User: An asparagine on a target loop, just before a helix bearing two adjacent glycines, marks this site on an amidohydrolase-related domain-containing protein from a Candidatus Bathyarchaeota archaeon.

Target: MKALIMRLFDCNISFGRPMIKPLRYSETARDLLKEMDYYGIDEAIVYHARQKDDSPDVGNRILLEEIRGFDRLHGTLAILPPQTGEITIENLIESLRSENVCAFRAFPSEHRYLMSRVSLKPLYGLMVERNIPLFISADESCCGISRWRLIEMILSEAPDLTLIVTDHGCWGEDRFFRPLIEKYEHLYLDISGYHMDGGISDFCRKYGADRLLFGTGYPHLNPGGTILMLMHADITSREREMIASGNLERILRRIKA

Starting minibinder: SEVEAELFDNGYNIIVVITITNDDDELKIILYSNDDYPYATIFRTKDKTLAQVEVEDSDGDIYDVTLIKDKKSGELEYEVDKR

This is the structural model for those sequences.
């Protein structure tokens, strides 16, 4: 049941060898593109496993080397507090200008830093000014603050931030994210793992479709599940097209050079 | 290998049964909708009960299995794709 009736733009997909080995994974950008072709995924915003599991500066370099020349793969750059000089704001801006990258990504659990304005004020300022999206998994934690409380803190400190939250899970998570969706206009959610019975349709009935993004969770989840959910969700064709690709395209069009 | 699939919905849980058969043995995989197996997505819509499951046989061959059950008729369709 892999009919290609929709343009699919994946917001939650990665390649490279993960520290915890999944059933299967794509080591290179070419391998990932083959996987995307198997599922009918047209474009992706990607990260490399080494951006998370290794030095973020080294991981960023590996990502850029791997995606160069592949127009379907749009990179995200791992960030660190700029005060250490490990990854400077100037280098991030240069990469946005000269490489096929569209966003920043935070791994505070692995990289061990505060997500508060003490650490990230100049990065939050840049992202808000230029509408650069920040990606963060709902599984992240930082210094005794985890998951949705961490997400809430980020949003309270940068309320105009375009924040894309991935991996939010299905069981009881609506109680966490729906109040945030109501308060913060630029909060977006990936649908990977959002397989609560009628969850997508109920969300869209309440809020419309513009805050939901197609995301597979590959390689940690099977892309077929998300595709099946989106194909069969009790929503309109317009809502389905928005979630499949249109919303993510709109987010990227808002980015200011 | 021959792959067969069944899907049961008792109103609380959804149960997926994948049976992989060859000349030498039978492998039966049973998944509940509340299992934390990351390569299964099991859910309901208004009119259907659905699952997408990735399974591996004893030889290491990987199969994608898609199941769609119509709630009104009880009719199950399933599709098997060997990776």
């Amino acid at each position: 049941m892999k009919a290609l009736i929709m343009r699919l733009f994946d917001c939650n997909i990665s390649f490279g060898r993960p520290m915890i080995k999944p059933l299967r994974y794509s080591e290179t950008a070419r391998d990932l593109l083959k996987e995307m072709d198997y599922y009918g995924i047209d474009e992706a915003i990607v990260y490399h496993a080494r951006q998370k599991d290794d030095s973020p500066d080294v991981g960023n370099r590996i990502l850029l080397e791997e995606i160069r020349g592949f127009d379907r793969l749009h990179g995200t750059l791992a960030i660190l507090p700029p005060q250490t000089g490990e990854i400077t704001i100037e280098n991030l801006i240069e990469s946005l200008r000269s490489e096929n990258v569209c966003a920043f990504r935070a791994f505070p659990s692995e990289h061990r830093y505060l997500m508060s304005r003490v650490s990230l004020k100049p990065l939050y300022g840049l992202m808000v000014e230029r509408n650069i999206p920040l990606f963060i998994s709902a599984d992240e934690s930082c210094c005794g603050i985890s998951r949705w409380r961490l997400i809430e803190m980020i949003l309270s400190e940068a309320p105009d931030l375009t924040l894309i939250v991935t991996d939010h899970g299905c069981w009881g998570e609506d109680r966490f994210f729906r109040p945030l969706i109501e308060k913060y206009e630029h909060l977006y959610l990936d649908i990977s793992g959002y397989h609560m019975d009628g969850g997508i349709s109920d969300f869209c009935r309440k809020y419309g479709a513009d805050r939901l993004l197609f995301g597979t969770g590959y390689p940690h989840l099977n892309p077929g599940g998300t595709i099946l959910m989106l194909m069969h969700a009790d929503i309109t064709s317009r809502e389905r097209e928005m979630i499949a690709s249109g919303n993510l395209e709109r987010i990227l069009r808002r980015i200011k050079a | 290998s021959e792959v067969e699939a069944e899907l049961f919905d008792n109103g609380y849980n959804i149960i997926v049964v994948i049976t992989i058969t060859n000349d030498d043995d039978e492998l039966k995989i049973i998944l509940y909708s509340n299992d934390d197996y990351p390569y299964a997505t099991i859910f309901r819509t208004k009119d259907k009960t659905l699952a997408q499951v990735e399974v591996e046989d004893s030889d290491g061959d990987i199969y994608d299995v898609t199941l769609i059950k119509d709630k009104k008729s009880g009719e199950l369709e399933y599709e098997v794709d060997k990776r």

How do they meet?

Model: The binder lays its strands across that helix and nearby loops. All structures and binding outcomes here come from computation, not experimental measurement. Each candidate is compared with the template, the best design so far.

User: What happens with binder mutations F43Y and R83Q?

Model: Predicted affinity is far lower, with no reliable pose. In the template, strand residue F43 rests against target H195, L228 and M229, while terminal R83 forms a salt bridge with target E35. Adding a hydroxyl or removing the charge could be responsible.

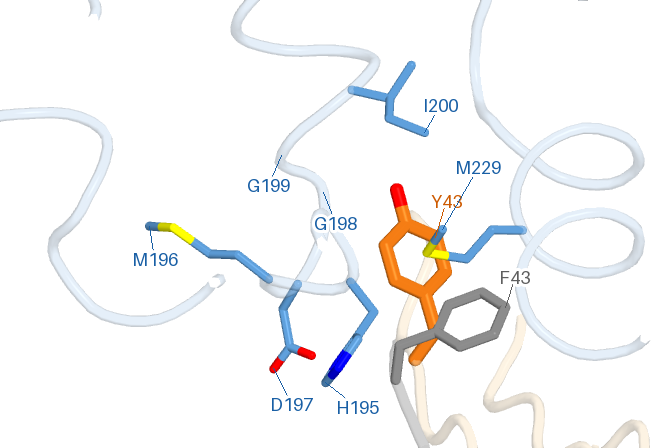
F43Y near target H195 and M229, with the old side chain gray, the new one orange and target residues blue. The close-ups each come from a single predicted structure, whose polar contacts are dashed; the discussion ignores those that don't recur across predictions.

User: And E54D with R83A?

Model: This ranks far worse, and its placement is uncertain. Strand residue E54 normally pairs with target R24 and hydrogen-bonds to target N222. Aspartate may fall short, while alanine cannot replace R83's salt bridge.

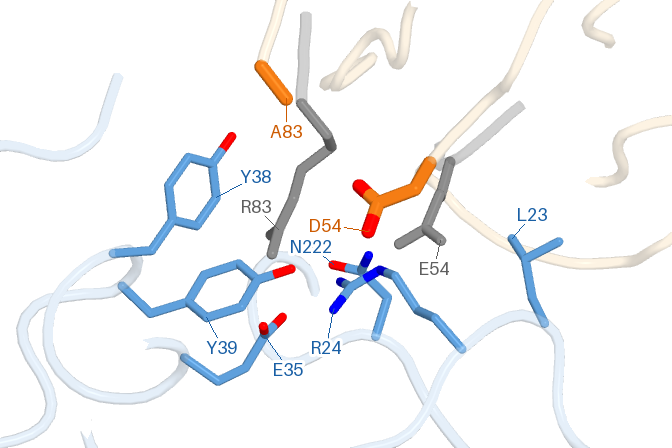
E54D and R83A overlaid on the template's pose, near target R24, E35 and N222.

User: What about F43H and R44N?

Model: The pair is computed to be strongly unfavorable, without a dependable pose. Histidine is more polar than phenylalanine, perhaps a poor match for target L228 and M229. Asparagine lacks the charge that pairs R44 with target D197.

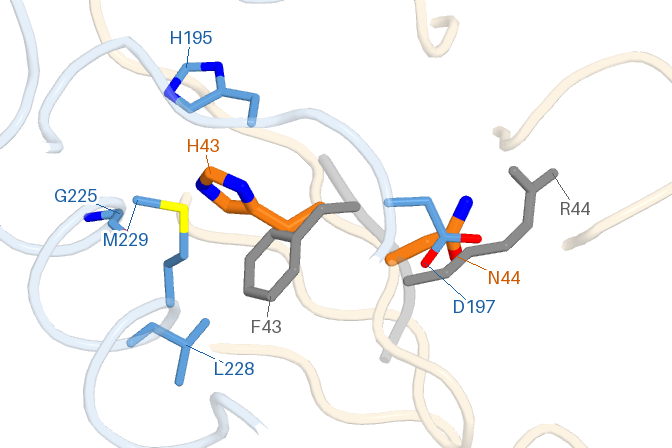
F43H and R44N near target H195, D197 and M229.

User: Q52D and E56K?

Model: The candidate ranks far worse, and the model cannot place it confidently. Strand residue Q52 lies over target G224 and G225, where a carboxylate might be costly to bury. E56 only grazes target L23, but its charge reversal could contribute.

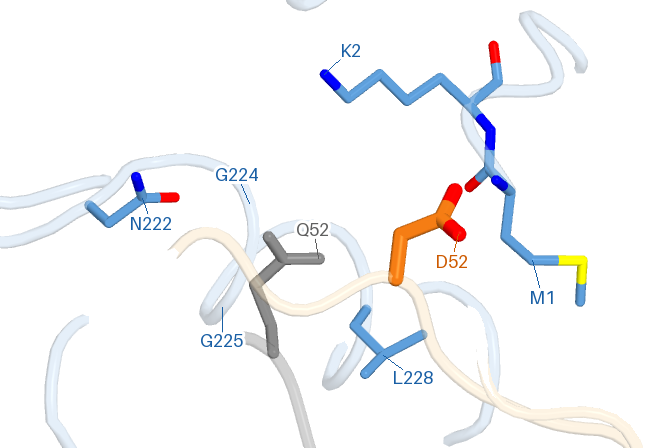
Q52D overlaid on the template's pose, near target N222, G224 and G225.

User: How do N10D and Q52H fare?

Model: Predicted affinity is higher, and this becomes the template. H52 still covers target G224 and G225 and adds a hydrogen bond to target N222. Glycines leave room for a ring, so histidine plausibly helps. Loop position 10 makes no lasting target contact, though its contribution isn't separated.

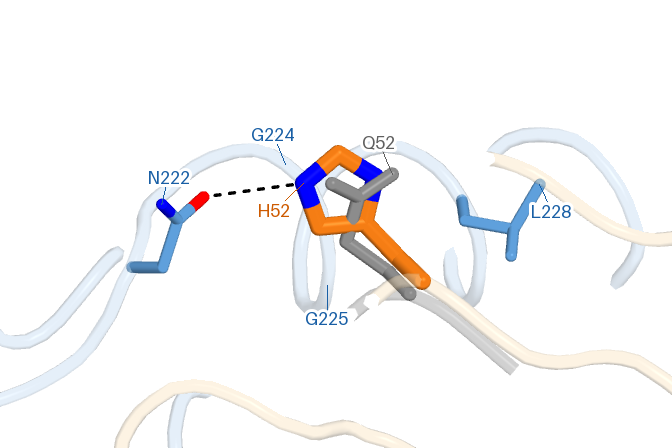
Q52H near target N222, G224 and G225.

User: K48S with E77D?

Model: These rank far worse. Strand residue K48 only brushes target H232, serine loses that touch, and position 77 has no steady contact. Binder Y39 also loses its hydrogen bond to target P219's backbone, but these changes hardly explain so large a drop.

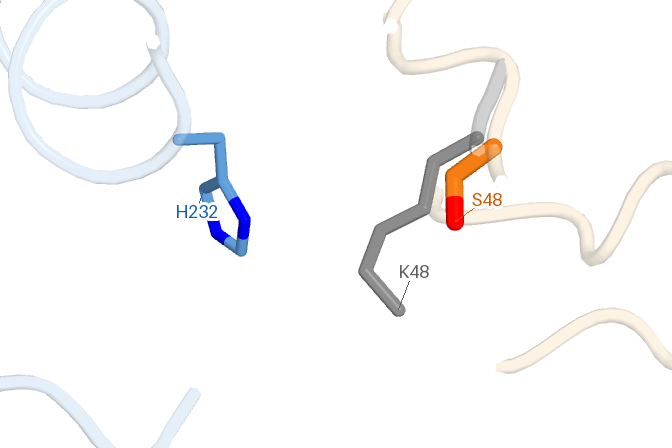
K48S near target H232.

User: What do Y39F and I68F do?

Model: Predicted affinity falls sharply, and no trustworthy pose emerges. The binder's loop residue Y39 nestles against target L23 and H220 through N222, hydrogen-bonding to the backbone of P219. Phenylalanine lacks the hydroxyl that probably anchors it. Extra bulk at position 68, near target H232, may also interfere.

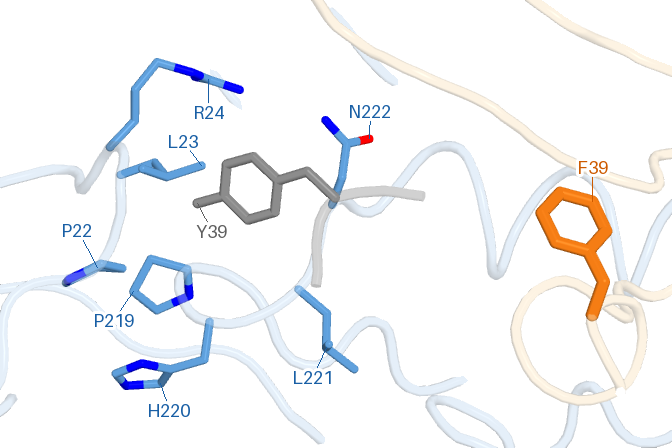
Y39F overlaid on the template's pose, near target L23, P219 and L221.

User: F43L and A51E?

Model: Together they are computed to be highly unfavorable, leaving the pose unresolved. Leucine may cover target H195 and M229 less well than a flat ring, and glutamate introduces charge where A51 skims hydrophobic target L228.

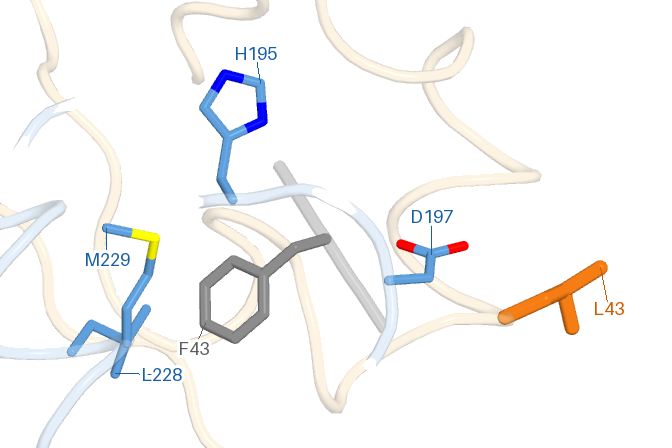
F43L overlaid on the template's pose, near target H195, L228 and M229.

User: How about I42Q and A51W?

Model: That ranks worse. Strand residue Q42 gains a backbone hydrogen bond to target H195, and binder Y39 reaches target P22, while W51, despite its size, still only skims target L228. The contacts don't account for the decline.

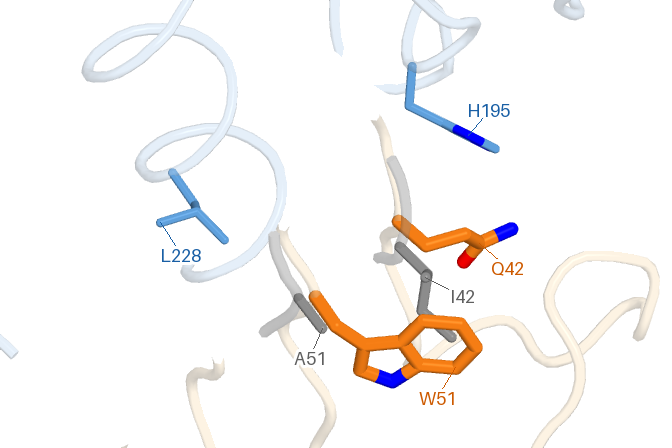
I42Q and A51W near target H195 and L228.

User: F43Y with E54A?

Model: Predicted affinity is about unchanged, so the template stays. Y43 keeps target H195 and M229, trading L228 for M196. A54 gives up the salt bridge to target R24 and the hydrogen bond to N222, and binder Y39 loses its bond to target P219. New packing by binder K48 and I62 may compensate. Tyrosine's tolerance here casts suspicion on the earlier R83Q, although the template differs.

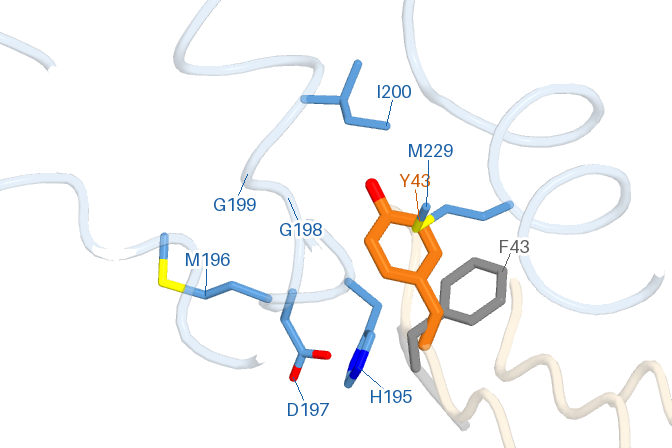
F43Y near target H195, M196 and M229.

User: And F43L with K46E?

Model: This candidate ranks far worse and has no convincing pose. Leucine again removes the aromatic ring. Loop residue K46 hydrogen-bonds through its backbone to target D234, so glutamate could bring like charges together. Neither effect is isolated.

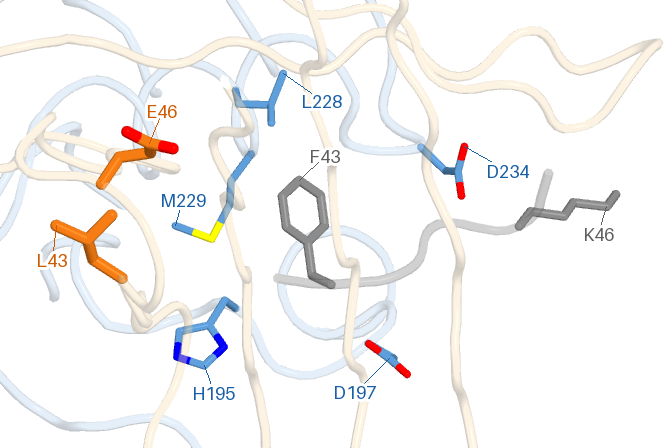
F43L and K46E overlaid on the template's pose, near target H195, M229 and D234.

User: Y32N and S58D?

Model: The combination is computed to be favorable and becomes the template. Neither strand position 32 nor loop position 58 holds a target contact, before or after. Elsewhere, binder I62 settles against target L23 and binder D81 hydrogen-bonds to target Y38, suggesting an indirect effect.

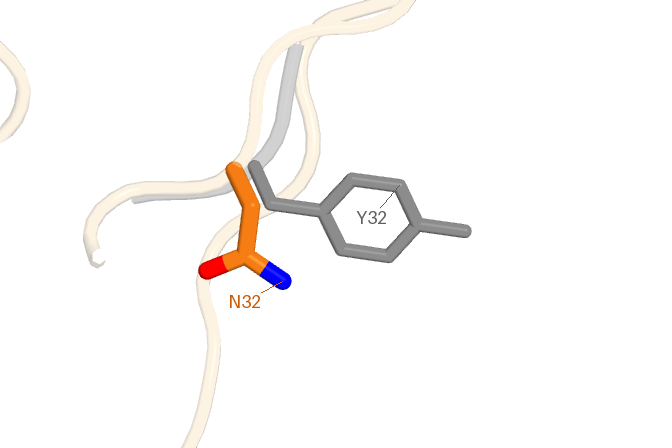
Y32N, with no target residue close enough to draw.

User: What about L50G and H52Q?

Model: Predicted affinity is much lower. Glycine abandons L50's packing against target L228 and H232, and may loosen the strand. Q52 still covers the target glycines but lacks the hydrogen bond to N222. Binder Y39 also loses its bonds to the backbone of target L23 and P219, so the disturbance seems to spread.

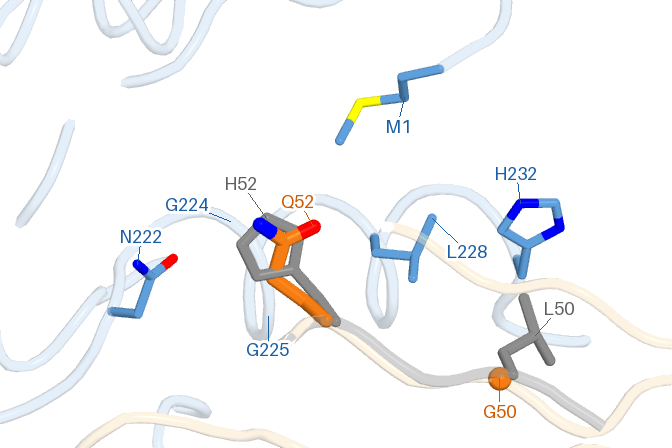
H52Q and L50G near target N222, L228 and H232.

User: L27Q and K28E?

Model: They rank about level with the template, which is kept. Neither strand position engages the target in either form, consistent with a neutral result.

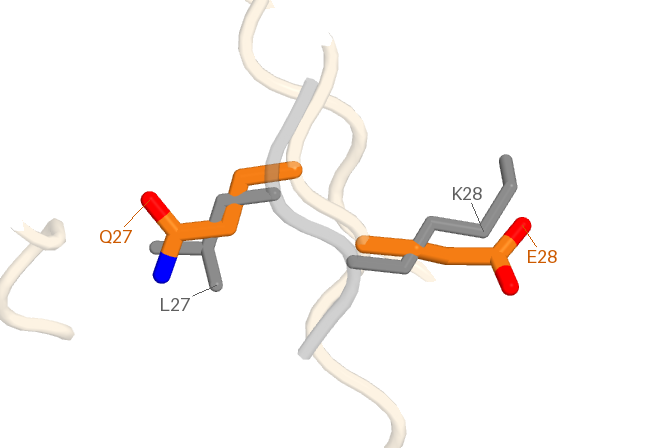
L27Q and K28E, with no target residue close enough to draw.

User: How do H52L and E54N compare?

Model: They are computed to be unfavorable. L52 touches target N222 and G224 but cannot hydrogen-bond through its side chain. Neutral N54 loses the salt bridge to target R24, and binder D81 lets go of target Y38. Since E54A was tolerated alongside F43Y, losing histidine may matter more.

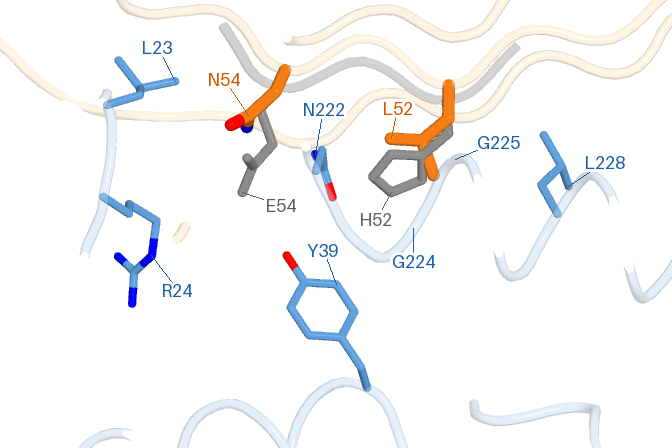
H52L and E54N near target R24, N222 and G224.

User: And T41I with R44K?

Model: Predicted affinity is lower. Strand residue I41 adds target M229 to its contacts with H195 and G225. K44 keeps the backbone hydrogen bond to target D197 but not the salt bridge, perhaps because lysine lacks arginine's reach and forked tip. Binder D64 and D81 also lose hydrogen bonds to target Y39 and Y38, respectively.

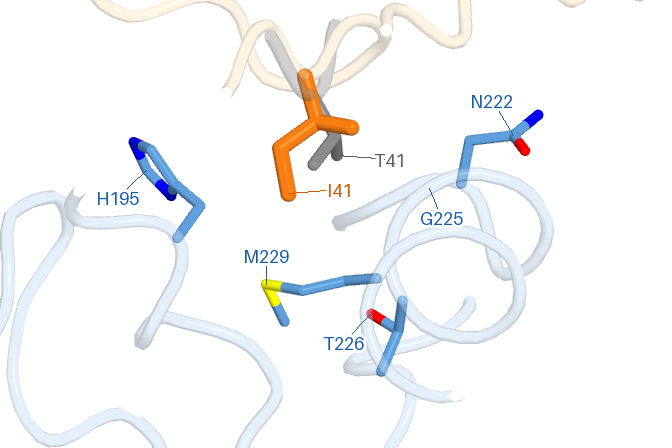
T41I near target H195, G225 and M229.

User: Which design is best overall?

Model: The one carrying N10D, Q52H, Y32N and S58D. It ranks far better than the start, with a confidently predicted interface.

Final design: SEVEAELFDDGYNIIVVITITNDDDELKIILNSNDDYPYATIFRTKDKTLAHVEVEDDDGDIYDVTLIKDKKSGELEYEVDKR

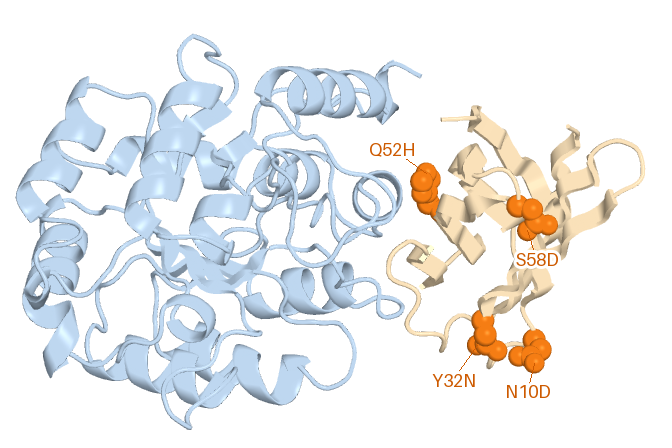
The final complex, with the target pale blue, the binder pale orange and side chains that differ from the start as orange spheres.

User: What does this target want from a binder?

Model: Mutations come in pairs, so individual preferences are inferences. The predictions favor tyrosine at binder position 39, bonding to the backbone of target L23 and P219, and histidine at 52, covering the target glycines and bonding to N222. They favor phenylalanine or possibly tyrosine at 43 against target H195 and M229, and leucine at 50 against target L228 and H232.

Around that core, they favor arginine at binder positions 44 and 83, pairing with target D197 and E35, while binder D64 and D81 hydrogen-bond to the target's tyrosines. Binder E54's salt bridge appears negotiable.

Candidates rank worse when they remove binder Y39's hydroxyl, put leucine or histidine at 43, strip the side chain at 50, or place acids at 46, 51 or 52. Added contacts alone don't ensure higher predicted affinity, and positions that never touch the target can still matter.